Side-chain replacements in a minibinder against a DUF1133 family protein

The target is a DUF1133 family protein from Enterobacter agglomerans.

Target sequence: MMYFSPHNNFNNNCMLRTLEITWLQGRLKMWGRWSAINECPEAPDMFKKLLKRYVVTLNDLSNVLKKLKRIGCSKELESWMENMMRESQRSSLTFCTDEEGLAMDRVIASVLINDKPLRHLIERHYRDRVSMRDLADELNDNHPDWSYSTCRRRIKTWLSVAEYMLYQPMNDAFKLNSGRFYLNSEPVTD

Starting binder: MPPRKLSRREQIDIRLLIAIILAKDDGVSSKELREEYKEFLEDVQKKHPSHATRPIIKAIKKLLKE

Predicted complex (target, then binder):
């Protein structure tokens, strides 16, 4: 059930601002990467344990880049690492802990509990990395009476509605320090 | 110049690479890491041969030999 009723009225008071959209989309991309990793059976147990409990900082990424340069990695890999550092600076969300991933998953599940087609759309776009064009193709295949242009606009609108619904609850979940997991974690005391 | 987008497999591989480096910084030996990752590398070679020559997998192999 992918379809959303198009009876909603859009107005300027319901739209997310550019910075809010960018922040939310960064969170959803992080959730998508986290969710996809949990579905990878080939990943070694040590890898899963480290990523679930380890907070990766900008200093950690800088040290990783230094070691990659020392062993002589390709320029492509160096460029990818430098881009990750820039994205982490802008969003501070390049990697998330398992606690952060579960928190995002709970927000998505609770906010969209009565809008399963919108939840499915979020999963397809952010977890499965299906482009809006490919989603529109799928929609057009299921609705030959709608033009492709109509399908593109509806996919875009439905994603925007889902993102609007998710913004405030996601912001509330992460506006302060949510619990962090750490290797050898202990309760934080004053 | 911005780098190309990484595929889903490549995103998993790069996170694995980062985890190996951070584990070595925490004192995990290369021998322990080679044992933990042995099956993964064998699967990549057999099931995903195009990935076995990719820069990320090459970097992983180099780090495990140290």
């Amino acid at each position: 059930m992918m379809y959303f009723s198009p009876h909603n009225n859009f107005n300027n008071n319901c739209m997310l601002r550019t910075l809010e959209i960018t922040w939310l989309q960064g969170r959803l991309k992080m959730w998508g990467r986290w969710s996809a990793i949990n579905e990878c059976p080939e990943a070694p147990d040590m890898f899963k344990k480290l990523l679930k409990r380890y907070v990766v900082t900008l200093n950690d990424l800088s040290n990783v880049l230094k070691k990659l340069k020392r062993i002589g990695c390709s320029k492509e890999l160096e460029s990818w690492m430098e881009n990750m550092m820039r994205e982490s600076q802008r969003s501070s969300l390049t990697f998330c802990t398992d606690e952060e991933g579960l928190a995002m998953d709970r927000v998505i599940a609770s906010v969209l509990i009565n809008d399963k087609p919108l939840r499915h759309l979020i999963e397809r776009h952010y977890r499965d990395r299906v482009s809006m064009r490919d989603l529109a193709d799928e929609l057009n295949d299921n609705h030959p009476d709608w033009s492709y242009s109509t399908c593109r606009r509806r996919i875009k609108t439905w994603l925007s509605v889902a993102e609007y619904m998710l913004y405030q609850p996601m912001n509330d979940a992460f506006k302060l320090n949510s619990g962090r997991f750490y290797l050898n974690s202990e309760p934080v005391t004053d | 110049m911005p780098p190309r987008k990484l595929s889903r497999r490549e995103q998993i591989d790069i996170r694995l690479l980062i985890a190996i480096i951070l584990a070595k910084d925490d004192g995990v030996s290369s021998k322990e890491l080679r044992e933990e990752y042995k099956e993964f590398l064998e699967d990549v070679q057999k099931k995903h041969p195009s990935h076995a020559t990719r820069p990320i997998i090459k970097a992983i192999k180099k780090l495990l030999k140290e």

All structures and changes in binding described here are computer predictions, not laboratory measurements.

(1) Here asparagine in place of the binder's Glu36 is examined, with arginine in place of its His51. Predicted binding is essentially unaffected. Asn36 still touches target Met46 but gives up glutamate's hydrogen bonds to the target backbone, while Arg51 gains a salt bridge to target Glu42. Loss and gain may cancel. The starting design remains the incumbent, on which the next candidate is built.

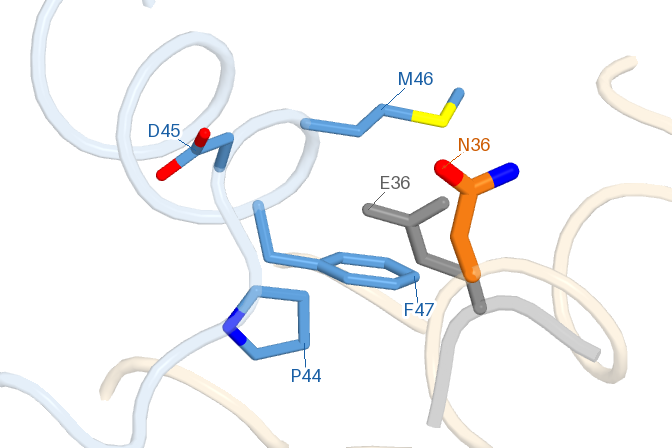
Asparagine (orange) in place of Glu36 (gray), with target Pro44, Asp45, Met46 and Phe47 in blue. The close-ups each come from a single predicted structure, whose polar contacts are dashed; a bond that most other predictions lack is treated as absent in the text.

(2) Bearing glutamate in place of Arg4, valine in place of Ile21 and phenylalanine in place of Tyr37, the binder has about the same predicted affinity. Position 4 loses its salt bridge to target Glu76, and the shorter Val21 misses target Leu68; neither contact seems essential. Phe37 meets target Pro44 as tyrosine does. The incumbent stays.

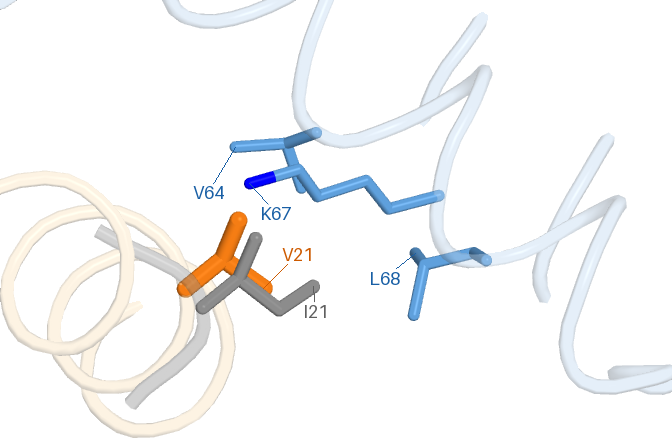
Valine in place of Ile21, with target Val64, Lys67 and Leu68.

(3) This candidate has histidine in place of Arg15, tyrosine in place of both Leu16 and Leu22, and isoleucine in place of Glu66. The prediction is reduced binding. In the incumbent, which is kept, these first-helix leucines lie against target Phe47 and Tyr54, respectively. Larger rings might crowd those sites, but the candidate's placement is too uncertain for contacts to explain the result.

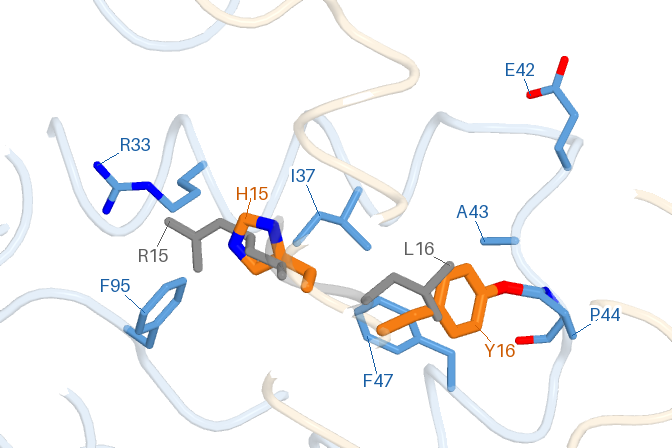
Histidine in place of Arg15 and tyrosine in place of Leu16, with target Arg33, Phe47 and Phe95.

(4) Here tyrosine in place of Asp13, arginine in place of Asp43 and glutamine in place of Glu66 are examined. Predicted binding is greatly enhanced. Neither aspartate has a steady partner, whereas Tyr13 hydrogen-bonds to target Glu42, and Arg43 lies against that residue while bonding to the backbone of target Pro41. Removing negative charges near a glutamate plausibly helps too, despite the lost salt bridge from position 66 to target Arg70. All three replacements are carried forward.

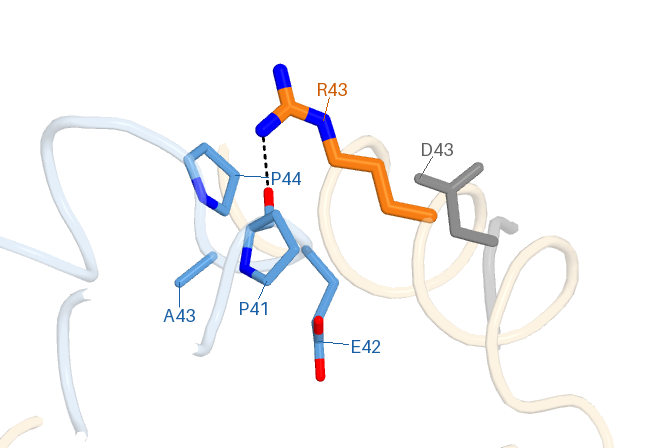
Arginine in place of Asp43, with target Pro41, Glu42 and Pro44.

(5) Bearing valine in place of Ile21, asparagine in place of Glu36 and glutamine in place of Ala59, the binder is expected to bind about as strongly as the incumbent. Val21 loses target Lys67 and Leu68, and Asn36 loses a hydrogen bond to the backbone of target Met46. Gln59, on the third helix, perhaps compensates by contacting target Leu68, Cys73 and Leu77. Nothing is adopted.

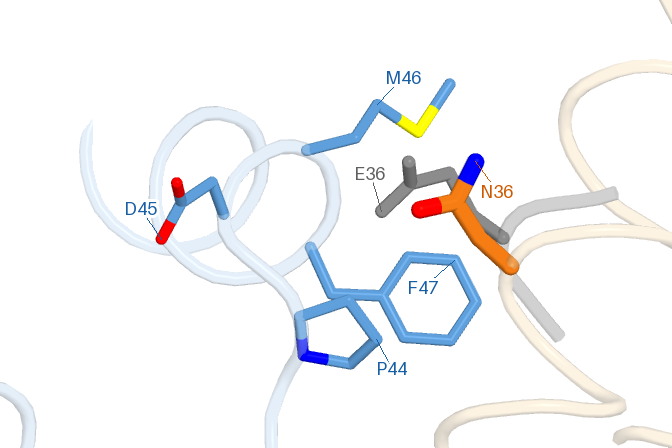
Asparagine in place of Glu36, with target Pro44, Met46 and Phe47.

(6) This candidate has methionine in place of Arg15 and valine in place of both Leu16 and Leu63. The prediction is much weaker binding. Methionine offers nonpolar contact but cannot reproduce arginine's hydrogen bond to the backbone of target Arg33. Val16 loses target Leu51, and Val63 loses target Lys67. Any of these losses may contribute, and the incumbent stands.

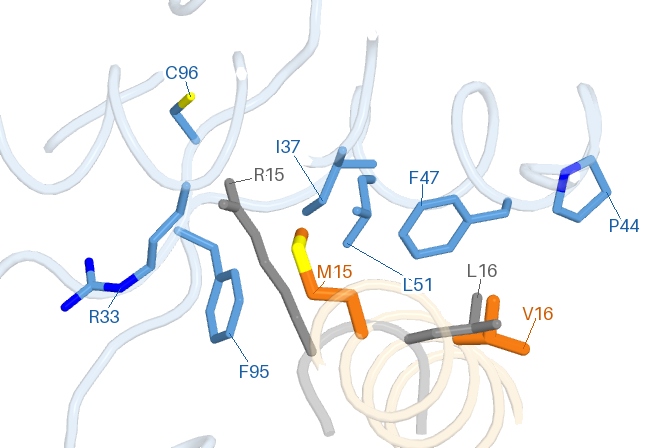
Methionine in place of Arg15 and valine in place of Leu16, with target Arg33, Phe47, Leu51 and Phe95.

(7) Here glutamine in place of Glu10, aspartate in place of Tyr13, valine in place of Ile21 and isoleucine in place of Leu22 are examined. Predicted binding is sharply diminished. Asp13 forfeits tyrosine's hydrogen bond and packing with target Glu42, a likely cause, although the other replacements also reduce contact with target Trp80, Lys67, Leu68 and Asp60. The incumbent is retained.

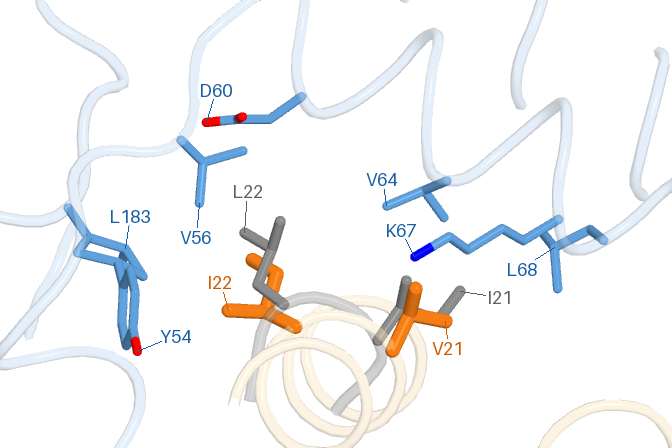
Valine in place of Ile21 and isoleucine in place of Leu22, with target Tyr54, Asp60, Val64 and Leu68.

(8) Bearing proline in place of Arg8, glutamate in place of Gln11, leucine in place of Ile14 and asparagine in place of Glu36, the binder is predicted to bind more strongly. Where Gln11 hydrogen-bonds to target Arg129, Glu11 forms salt bridges with both target Arg33 and Arg129. Leu14 adds target Met81 to its nonpolar neighbours, and position 8 shifts from target Asp128 to Arg129. Since Asn36 also appears in two neutral candidates, the gain probably comes from the first helix. This candidate becomes the incumbent.

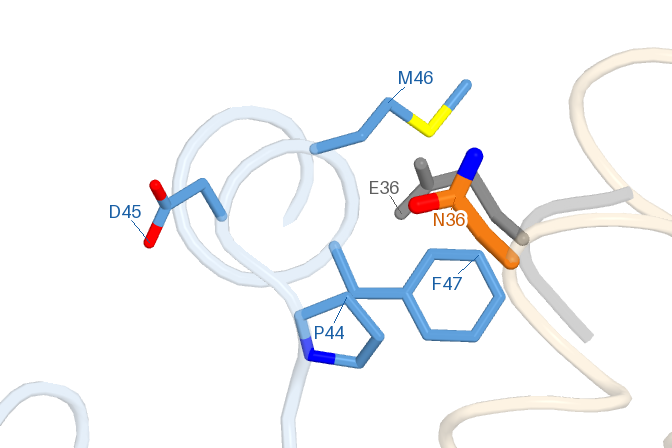
Asparagine in place of Glu36, with target Pro44 through Phe47.

(9) This candidate has serine in place of Arg15, histidine in place of Asn36 and leucine in place of Val44. Computed binding falls steeply. Ser15, presumably too short, makes no bond to the backbone of target Arg33. On the second helix, His36 loses target Pro44 and Leu44 only grazes target Glu42, so the damage may be shared. The incumbent stays.

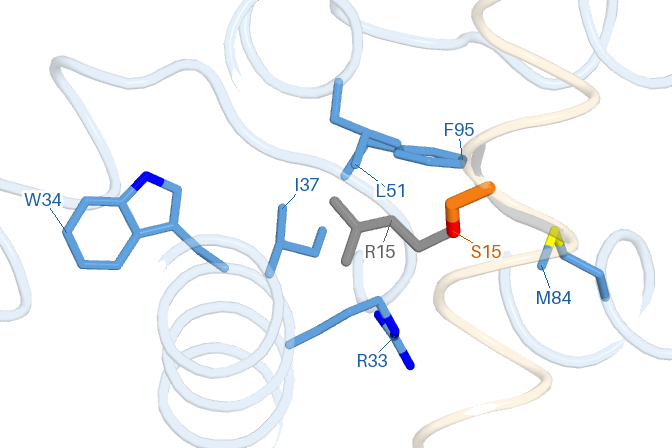
Serine in place of Arg15, with target Arg33, Ile37 and Phe95.

(10) Here leucine in place of Arg15 and glutamine in place of Asn36 are examined. Modelled binding is greatly diminished. Leu15 touches target Arg33, Ile37, Met84 and Phe95 but lacks arginine's hydrogen bond, suggesting that packing is a poor substitute. However, Gln36 also loses target Pro44 and Phe47, and binder Tyr13 parts from target Glu42. Neither replacement is kept.

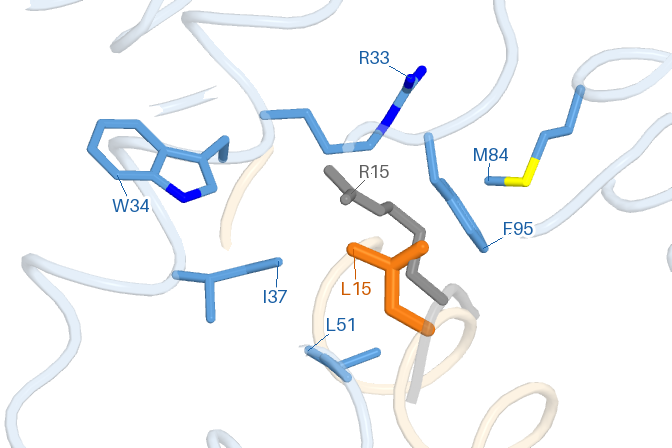
Leucine in place of Arg15, with target Arg33, Ile37, Met84 and Phe95.

(11) Bearing histidine in place of Arg15, isoleucine in place of Leu22 and leucine in place of Lys62, the binder is expected to bind less strongly. Ile22 adds contact with target Val56, but hydrogen bonds to the target backbone disappear: from position 15 to target Arg33, and from position 62 to target Ile71 and Gly72. Added packing again appears not to repay lost polar contacts. The incumbent holds.

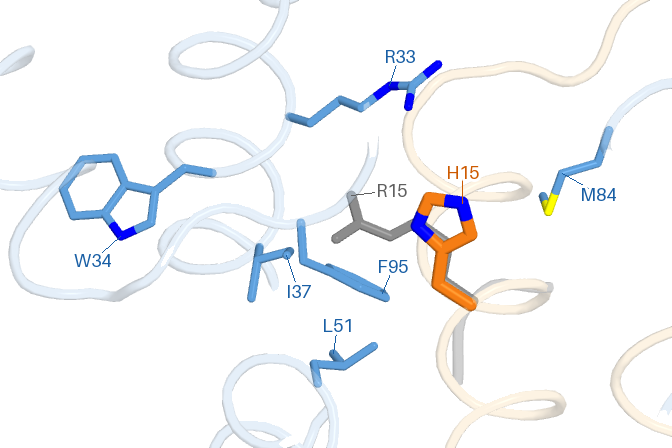
Histidine in place of Arg15, with target Arg33, Met84 and Phe95.

(12) This candidate has valine in place of Ile12, glycine in place of Tyr13 and tyrosine in place of Phe40. The prediction is reduced binding. Tyr40 keeps phenylalanine's partners, which points toward the other replacements. Val12 trades target Ala36 and Cys40 for target Ile37, while glycine has no side chain to offer target Glu42 and may loosen the helix. The incumbent is unchanged.

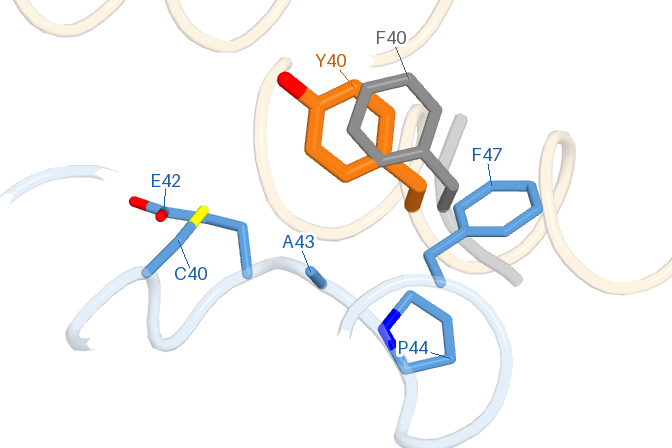
Tyrosine in place of Phe40, with target Glu42, Ala43, Pro44 and Phe47.

(13) Here tryptophan in place of Tyr37 and isoleucine in place of Pro55 are examined. Predicted binding is enhanced. Trp37 presents a broader ring to the same partner, target Phe47. Ile55 keeps proline's contact with target Trp80, adds target Glu76 and may suit the third helix better. Either could account for the gain, and both enter the incumbent.

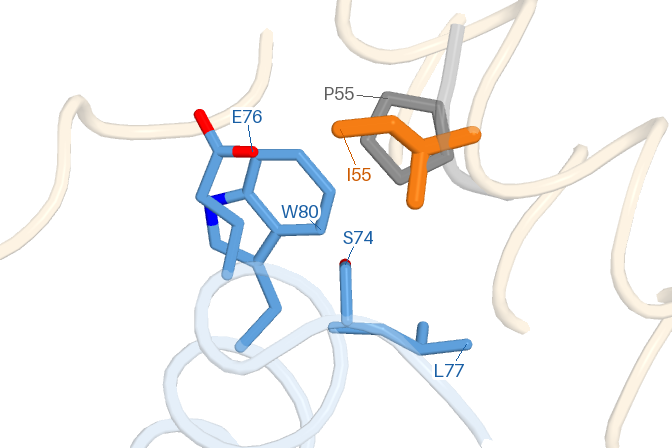
Isoleucine in place of Pro55, with target Glu76, Leu77 and Trp80.

(14) Bearing valine in place of Ile21 and serine in place of Arg43, the binder has lower predicted affinity. Ser43 loses the bond to the backbone of target Pro41 and scarcely reaches target Glu42. Val21 again misses target Leu68, but its presence in two neutral candidates makes serine the likelier cause. The incumbent remains.

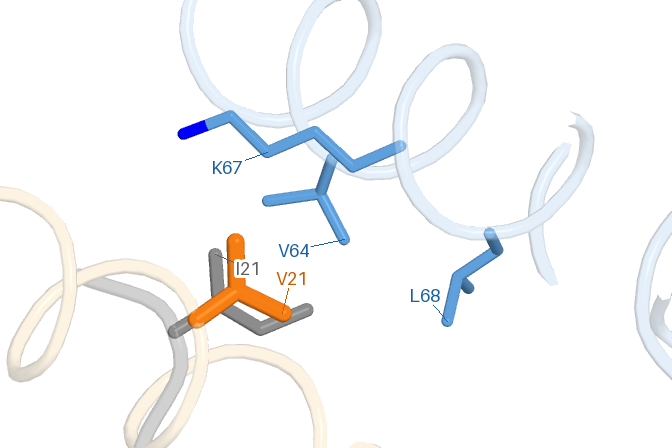
Valine in place of Ile21, with target Val64, Lys67 and Leu68.

(15) This candidate has tyrosine in place of Leu6 and tryptophan in place of Ile12. The prediction is a large loss of binding. Tyr6, in the opening loop, keeps contact with target Trp80. Trp12 leaves target Ala36 and Cys40 for target Leu51 and Phe95, and binder Arg9 loses its bond to the backbone of target Glu39. The indole seems too bulky for isoleucine's site, and neither replacement is adopted.

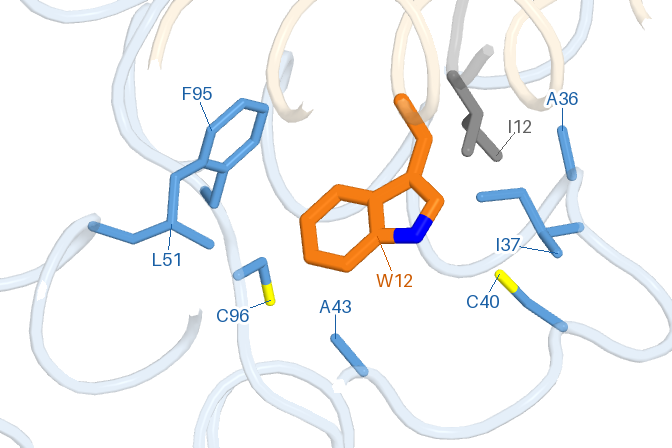
Tryptophan in place of Ile12, with target Ala36, Cys40, Leu51 and Phe95.

The best design overall is candidate 13, which also carries the replacements of candidates 4 and 8. Its interface is confidently modelled, and it is predicted to bind far better than the starting binder.

Final sequence: MPPRKLSPREEIYLRLLIAIILAKDDGVSSKELRENWKEFLERVQKKHPSHATRIIIKAIKKLLKQ

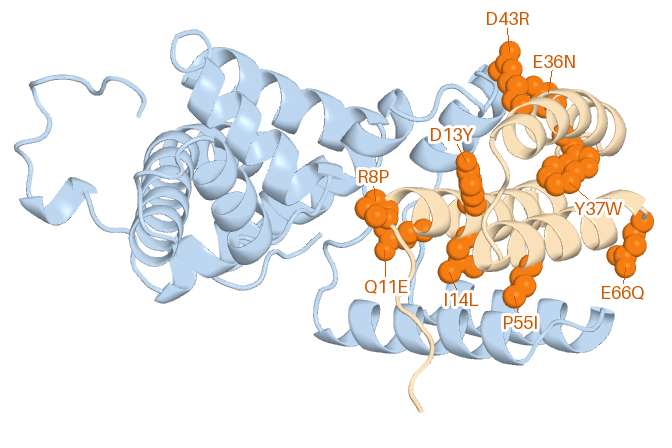
The final complex, with the target pale blue, the binder pale orange and the side chains that differ from the start as orange spheres.

The predictions favor a first helix with aliphatic side chains at binder positions 14, 16, 17, 18 and 21, covering nonpolar target residues such as Phe47, Val64, Leu68 and Met81. Nearby, they favor glutamate at 11 between target Arg33 and Arg129, and arginine at 15 reaching the backbone of target Arg33. Around target Pro41 and Glu42 they prefer long hydrogen-bond donors, the binder's Tyr13 and Arg43. Aromatic rings at 37 and 40 against target Phe47, and isoleucine at 55 against target Trp80, complete the favored surface.

They disfavor aspartate or very small side chains at binder positions 13 and 43, and valine or tryptophan at 12. Every candidate lacking the binder's Arg15 also fares worse. Because the replacements always come in groups, each preference for a single position remains an inference.